Target, a DNA-binding response regulator from a Verrucomicrobiota bacterium (possibly a single domain): MCAQAMKAGAVDFLPKPVRSKKLFDCVERALTRSTEQRRHAAEKNTARRLLDLITPREFEVMQLLITGMLNKQVGGALGITEKTVKCHRGHLMQKLGVTSVAELIGLVRKAQVPPPVRSPTKVA

Starting antibody Fv, numbered sequentially along each chain: VH: EVKLEESGAELVRPGASVTLSCAASGYTLTSFQIHWVKQPPVGGLEWIGTLDPENGDTAYNQNFKGRATLTADKSSSTAYMELRSLTSEDSAVYYCTRARIYYRGGYFVEVMLYWGQGTSVTVSS VL: DIQMTQSPSSLSASLGGKVTITCQSSQDIRKFLGWYQHKPGKGPRLLIHYTSTLQPDIPSRFSGSGSGRDYSFSISNLEPEDTATYYCLQNYSDSWTFGAGTKLELK

Predicted structure:
Amino acid sequence: MCAQAMKAGAVDFLPKPVRSKKLFDCVERALTRSTEQRRHAAEKNTARRLLDLITPREFEVMQLLITGMLNKQVGGALGITEKTVKCHRGHLMQKLGVTSVAELIGLVRKAQVPPPVRSPTKVA
Amino acid sequence: EVKLEESGAELVRPGASVTLSCAASGYTLTSFQIHWVKQPPVGGLEWIGTLDPENGDTAYNQNFKGRATLTADKSSSTAYMELRSLTSEDSAVYYCTRARIYYRGGYFVEVMLYWGQGTSVTVSS
Amino acid sequence: DIQMTQSPSSLSASLGGKVTITCQSSQDIRKFLGWYQHKPGKGPRLLIHYTSTLQPDIPSRFSGSGSGRDYSFSISNLEPEDTATYYCLQNYSDSWTFGAGTKLELK
Repeated sequence: MCAQAMKAGAVDFLPKPVRSKKLFDCVERALTRSTEQRRHAAEKNTARRLLDLITPREFEVMQLLITGMLNKQVGGALGITEKTVKCHRGHLMQKLGVTSVAELIGLVRKAQVPPPVRSPTKVA
Repeated sequence: EVKLEESGAELVRPGASVTLSCAASGYTLTSFQIHWVKQPPVGGLEWIGTLDPENGDTAYNQNFKGRATLTADKSSSTAYMELRSLTSEDSAVYYCTRARIYYRGGYFVEVMLYWGQGTSVTVSS
Repeated sequence: DIQMTQSPSSLSASLGGKVTITCQSSQDIRKFLGWYQHKPGKGPRLLIHYTSTLQPDIPSRFSGSGSGRDYSFSISNLEPEDTATYYCLQNYSDSWTFGAGTKLELK
């Protein structure tokens, strides 16, 4: 509705007189959208600032965890032990303020970080 | 270890200003917001405001807006609160506290997790 | 500003018992509520964030619940170290608000 009024631009497309209630409702909707856009940008910034707290190795572990890999699979992919993966997982989860992989996925989505490309599984 | 060391006790006259300091160590000052909280001798805790040390953004309790100014010096890793036009009602212990952010239920939740030891301010004639 | 009404203002309870403290906000705060413990001579201590999530070092005998405008906090199996003043805090709006506090005394 606001876009329609703005598209008209000139008086030719708007009925005369413009009703006060309709204009007021249009302004209210525009203000709500602007507030939501600012909230979205703030969430992206918050998520990205949190991600800056983790080490490069913790970031690699995170990216594999969010694809659904088990700790042992993550270890195999990175050439480290399952114990070391659990340590990195614990540290990154604590730094990011999440308690589950589901919350981790949600946080990464808010940061708008591109998803990793899954590696093919090797057959022994 | 996160540590917040606050400045020492202050004795000031009504109408004056005071600047309290909060020296941060064990983390990078700009990574988290700093909040300030008042503990009066009678009554409960009162949130004063918050500062984002990265960009200088602030928010204040309406009771302190116009009288309190929150700042930080990145080079000394120190946050400051200036409180102006002091009255006897400003006599209190003042805490700085560092934020922590959690992600719960699809939302970012900011809390006050690490606390300084408090600075006593006494306003007397 | 969002007002927080905390009840009761004081409590006296027996060791091993249970107490419940409530907070009501003037508007929906979407579970953005924390509980803080404050002892004389020390800075406040965060116990619970987001209504019900315990901080890592806090015993499970502490609990929180609520939604909308109505929130509660309970301590079961009361111990002598639980003597303190307890505060709710809404962190939903840009201006945060503590409840007035509840002073807990153990017999």

The site is mostly helical, comprising target residues between Glu43 and Leu53 and between Gln94 and Lys110, with a loop at Gly97 to Thr99. The starting antibody engages it through VH, whose CDR-H1 and CDR-H2 meet Arg49 and Leu53 while CDR-H3 covers the rest. All structures and all gains or losses in binding are computed, not measured.

## Design 1

For the variant combining VH Ser31 to Val, Arg100 to Asn and Arg104 to Asn, predicted binding strength shrinks sharply from the start. VH Arg100 originally donates a hydrogen bond to the backbone of target Gln94, and VH Arg104 forms a salt bridge with target Glu103. Both interactions disappear and the antibody shifts. VH Asn100 lies against target Thr67, VH Asn104 has no steady partner, and VH position 31 moves from the fringe of target Arg49 and Leu53 to that of Val101, Ala102 and Ile105. Losing the long, positive side chains is a likely cause, although no swap is isolated.

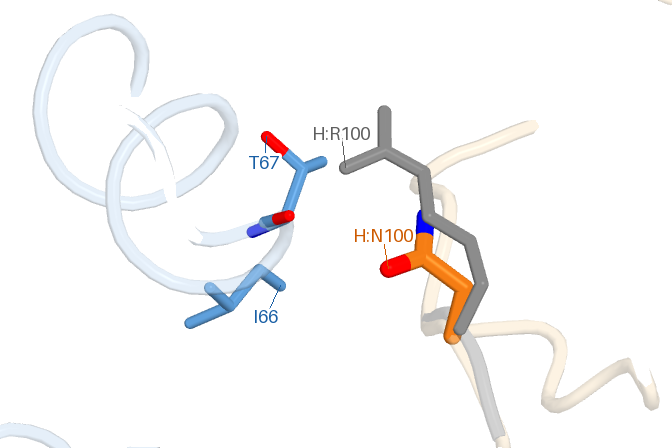
VH Arg100 to Asn near target Ile66 and Thr67, with the old binder laid onto the new pose, the old side chain gray, the new one orange and target residues blue. These views use one predicted model apiece and draw its polar contacts as dashes; a bond that most other predictions lack is treated as absent in the text.

## Design 2

Against the target, VH Arg100 to Thr makes for a far worse predicted binder than the incumbent, still the starting antibody. The model cannot place the variant reliably. Threonine is probably too short to reach the backbone of target Gln94, which suggests that this hydrogen bond helps to position CDR-H3.

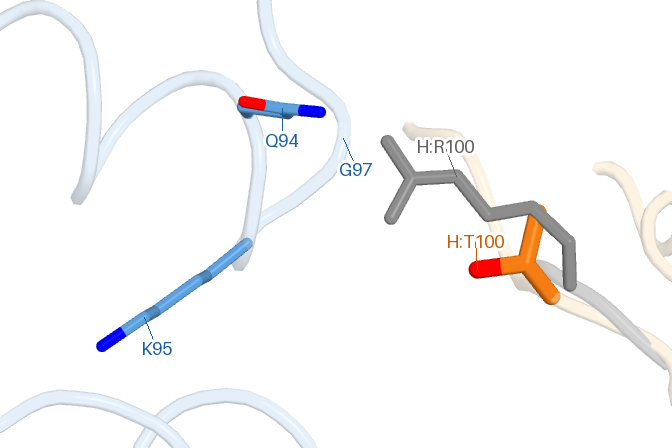
VH Arg100 to Thr, with target Gln94, Lys95 and Gly97.

## Design 3

The modelled interface after VH Phe32 to Tyr is plausibly far less stable than the incumbent's. In the incumbent, this CDR-H1 ring rests against target Leu53, whereas the variant has no dependable binding geometry. Tyrosine adds only a hydroxyl, so the nonpolar contact may leave little room or no hydrogen-bond partner for it.

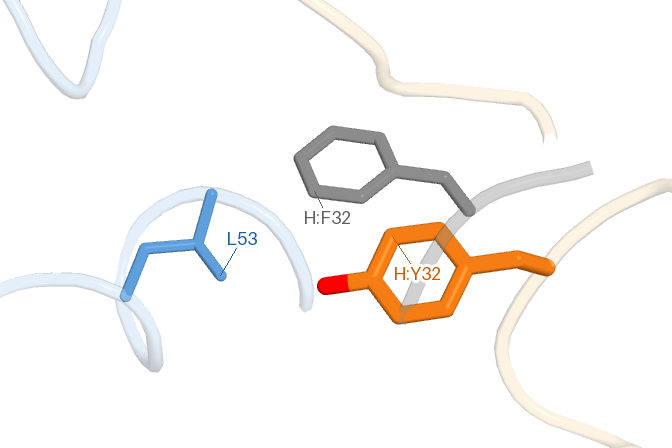
VH Phe32 to Tyr beside target Leu53.

## Design 4

After VH Tyr103 to Glu, the antibody is predicted to hold the target far more loosely than the incumbent does. The tyrosine lies against target Val98, Glu103, Gly106, Leu107 and Lys110, and its backbone hydrogen bonds to that of Gly97. With glutamate, the complex's arrangement is uncertain. The swap removes a broad ring and would bring negative charge near target Glu103, either of which could explain the loss.

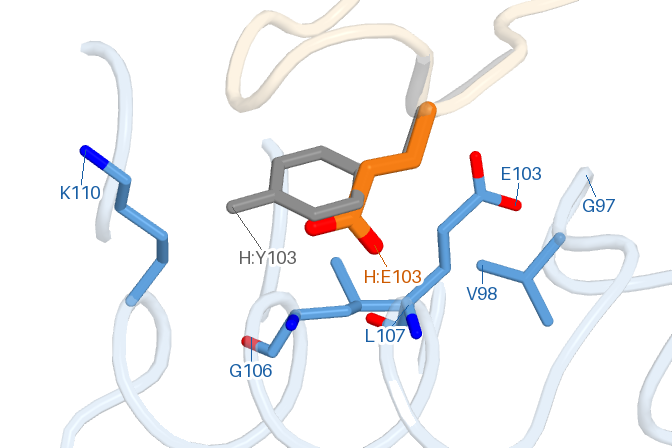
VH Tyr103 to Glu, laid onto the earlier pose, with target Gly97, Val98, Glu103, Gly106, Leu107 and Lys110.

## Design 5

Combining VH Arg100 to Lys, Gly106 to Ala and Phe108 to Tyr gives far weaker predicted binding than the incumbent's. No reliable complex emerges. In the incumbent, VH Gly106 grazes target Lys110, and VH Phe108 nestles among target Glu43, Thr46, Ala47, Leu50, Leu107 and Lys110. A methyl could restrict the loop, a hydroxyl could disturb the ring's fit, and lysine could alter the bond to target Gln94, but these effects are not separated.

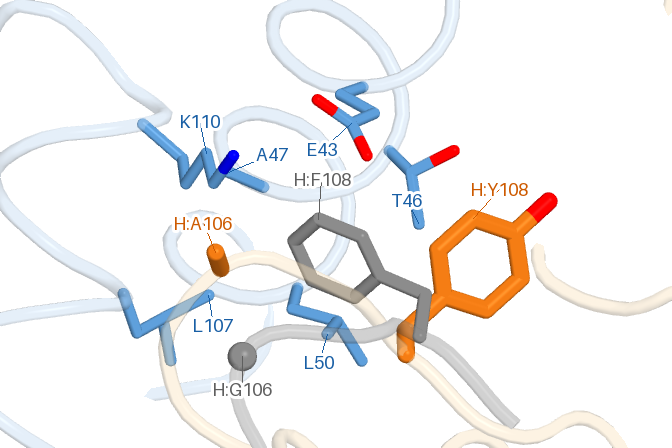
VH Phe108 to Tyr and Gly106 to Ala, laid onto the earlier pose, with target Glu43, Thr46, Ala47, Leu50, Leu107 and Lys110.

## Design 6

With VH Tyr103 to Phe and Tyr107 to Arg in place, predicted binding is stronger than the incumbent's. VH Phe103 keeps the tyrosine's packing and backbone bond to target Gly97, so the hydroxyl appears dispensable. VH Tyr107 has no lasting contact, while the arginine just reaches target Glu43 and may add some electrostatic attraction. Either swap could supply the gain, and both are carried forward in the new incumbent.

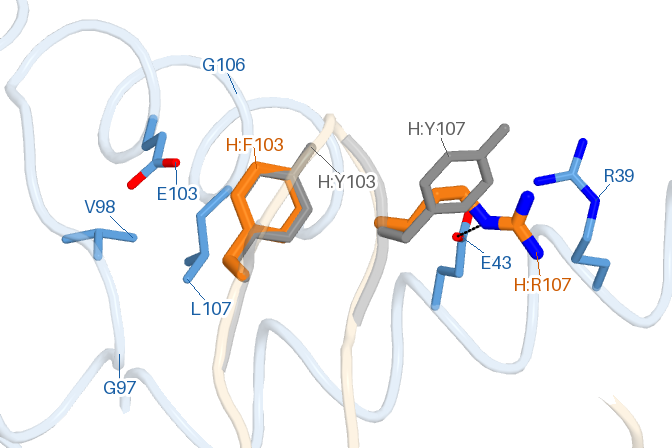
VH Tyr103 to Phe and Tyr107 to Arg, with target Arg39, Glu43, Gly97, Val98, Glu103, Gly106 and Leu107.

## Design 7

For the VH Glu54 to Lys variant, computed binding strength grows beyond the incumbent's. Both side chains lie against target Arg49 from CDR-H2, but lysine brings a like charge close to it, which would ordinarily be unfavorable. The contacts do not explain the gain. This design becomes the incumbent.

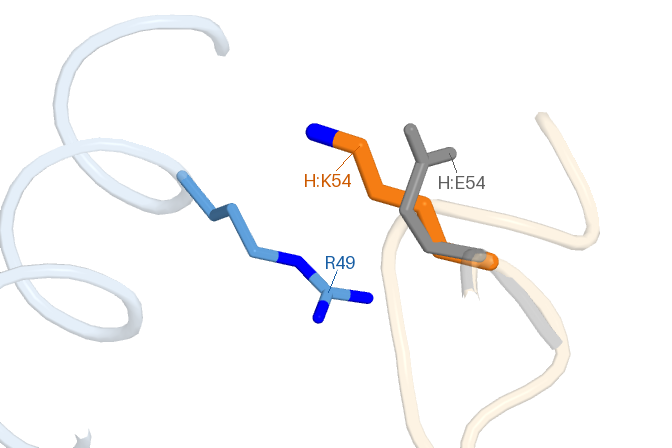
VH Glu54 to Lys beside target Arg49.

## Design 8

VH Arg104 to Lys makes for an essentially unchanged predicted binder. Lysine preserves the salt bridge with target Glu103 and adds a hydrogen bond to target Thr99. Either positive side chain appears adequate, and the incumbent keeps its arginine.

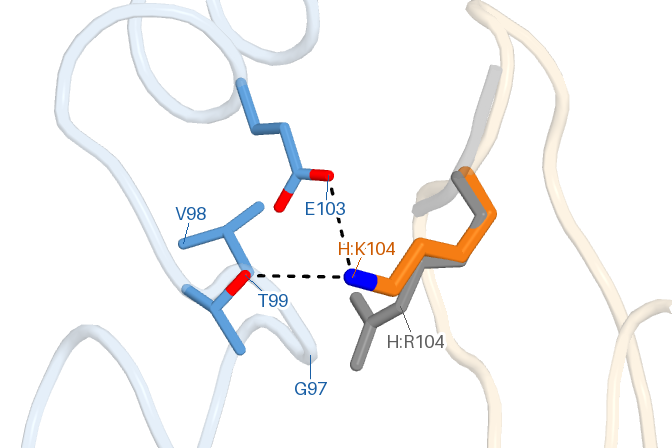
VH Arg104 to Lys, with target Gly97, Val98, Thr99 and Glu103.

## Design 9

The computed interface after VH Phe32 to Val and Arg100 to Phe is plausibly far less stable than the incumbent's. The variant's position on the target is unresolved. Valine offers less surface than the ring that meets target Leu50 and Leu53 in the incumbent, and phenylalanine's side chain cannot hydrogen bond to target Gln94. Both losses may contribute, and the incumbent stands.

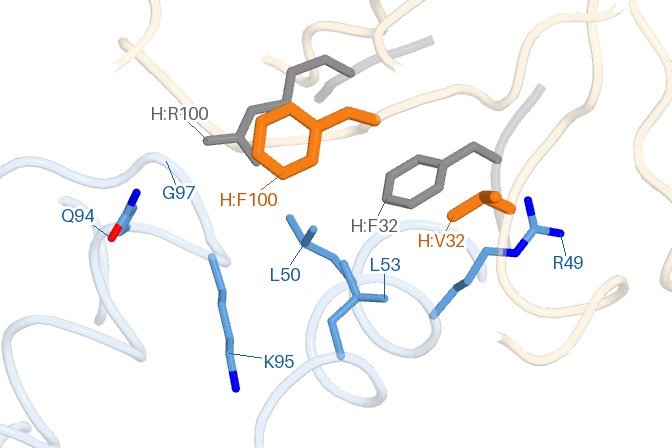
VH Arg100 to Phe and Phe32 to Val, with target Arg49, Leu50, Leu53, Gln94, Lys95 and Gly97.

## Design 10

After VH Arg100 to Lys, VL Arg30 to Ser and VL Thr53 to Asn, the antibody is expected to hold the target more tightly than the incumbent does. Lysine maintains the hydrogen bond to the backbone of target Gln94. The VL positions, in CDR-L1 and CDR-L2, have no persistent target contact before or after, so the gain has no evident structural source. All three swaps enter the incumbent. Lysine's compatibility here points toward the other swaps in design 5, although the background differs.

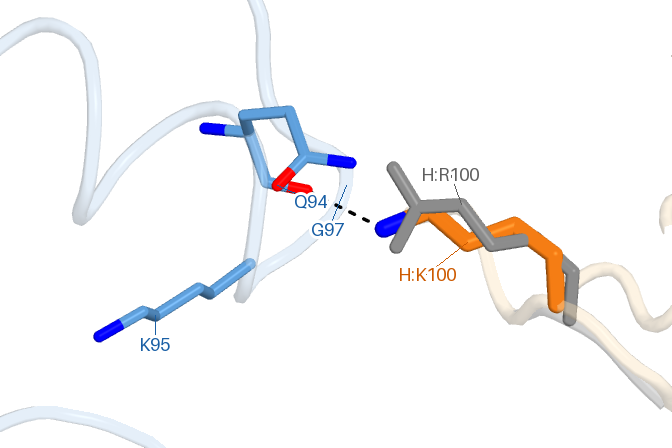
VH Arg100 to Lys, with target Gln94, Lys95 and Gly97.

## Design 11

Combining VH Tyr102 to Phe, Arg104 to Lys and Arg107 to Tyr gives weaker predicted binding than the incumbent's. VH position 102 stays against target Gly97. VH Lys104 keeps the salt bridge with target Glu103 but trades the incumbent's hydrogen bond to the Gly97 backbone for one to Thr99. VH Lys100 gains a bond to the backbone of target Lys95. Neither residue at VH 107 contacts the target steadily, so the contacts leave the decline unexplained. The swaps are dropped.

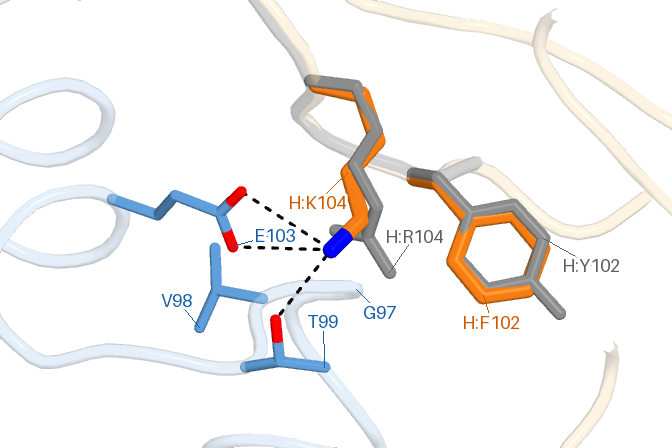
VH Arg104 to Lys and Tyr102 to Phe, with target Gly97, Val98, Thr99 and Glu103.

## Design 12

With VH Tyr102 to Trp and Phe108 to Trp in place, modelled binding is weaker than the incumbent's. VH Trp102 still covers target Gly97, while VH Trp108 gains a hydrogen bond to target Glu43 but loses contact with Leu50. Nearby, VH Phe103 leaves target Lys110, VH Arg104 switches its hydrogen bond from target Gly97 to Thr99, and the VH Gly105 backbone bonds to target Glu103. The larger rings seem to unsettle the loop's packing more than the new bonds repay. Neither swap is kept.

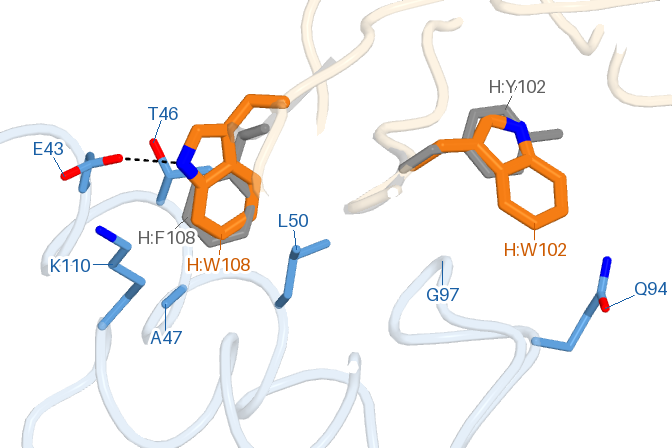
VH Phe108 to Trp and Tyr102 to Trp, with target Glu43, Thr46, Ala47, Leu50, Gln94, Gly97 and Lys110.

## Design 13

For the VH Tyr102 to Phe variant, predicted binding strength persists at about the incumbent's level. Either ring lies against target Gly97, so the hydroxyl seems to contribute little, and the incumbent is unchanged. Since VH Arg104 to Lys is also neutral alone in an earlier background, the loss in design 11 may stem from removing VH Arg107 or from the combination.

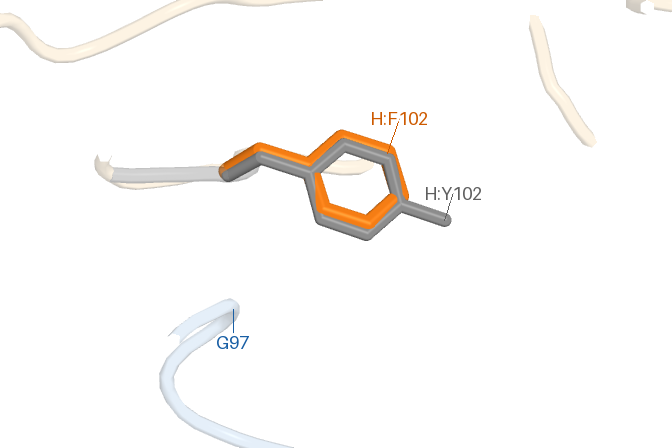
VH Tyr102 to Phe beside target Gly97.

## Design 14

Together, VH Lys54 to Trp, Ile101 to Trp and Arg107 to Glu make for a worse predicted binder than the incumbent. VH Trp54 stays against target Arg49 without the like charge, and VH Trp101 meets target Thr46 and Leu50 as isoleucine does. VH Glu107, at a position otherwise lacking a steady partner, forms a salt bridge with target Arg39 but also approaches the negative Glu43. That repulsion or the added bulk may be responsible, and the swaps are not retained.

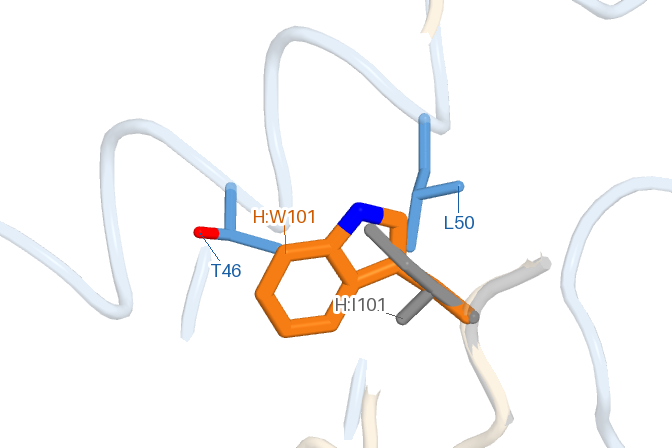
VH Ile101 to Trp, with target Thr46 and Leu50.

## What the predictions favor

The best overall is design 10: VH: EVKLEESGAELVRPGASVTLSCAASGYTLTSFQIHWVKQPPVGGLEWIGTLDPKNGDTAYNQNFKGRATLTADKSSSTAYMELRSLTSEDSAVYYCTRAKIYFRGGRFVEVMLYWGQGTSVTVSS VL: DIQMTQSPSSLSASLGGKVTITCQSSQDISKFLGWYQHKPGKGPRLLIHYTSNLQPDIPSRFSGSGSGRDYSFSISNLEPEDTATYYCLQNYSDSWTFGAGTKLELK

It carries VH Glu54 to Lys, Arg100 to Lys, Tyr103 to Phe and Tyr107 to Arg, plus VL Arg30 to Ser and Thr53 to Asn. Its interface is modelled with confidence, and its predicted binding is far better than the starting antibody's.

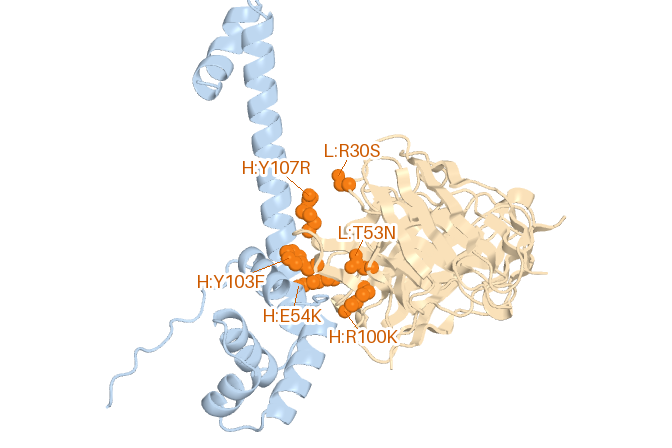
The final complex, with the target pale blue, the binder pale orange and side chains that differ from the start as orange spheres.

The predictions favor a nonpolar core of VH Phe32 against target Leu53, VH Ile101 against Thr46 and Leu50, and VH Phe103 and Phe108 on the surface around Leu107 and Lys110. Either tyrosine or phenylalanine suits VH 102, over target Gly97. Long, positive side chains are favored at VH 100, for the backbone of target Gln94, and at VH 104, for target Glu103. Target Arg49 keeps its salt bridge with VH Asp52 and its hydrogen bond to the VH Thr30 backbone, neither of which is varied. Lysine is preferred to glutamate at VH 54 for unclear reasons, and arginine is tentatively preferred at VH 107.

The clearest swaps to avoid are tyrosine at VH 32, threonine at VH 100 and glutamate at VH 103. Evidence from combined swaps also cautions against valine at VH 32, other uncharged residues at VH 100 or 104, alanine at VH 106, glutamate at VH 107, tyrosine at VH 108, and tryptophan at VH 54, 101, 102 or 108.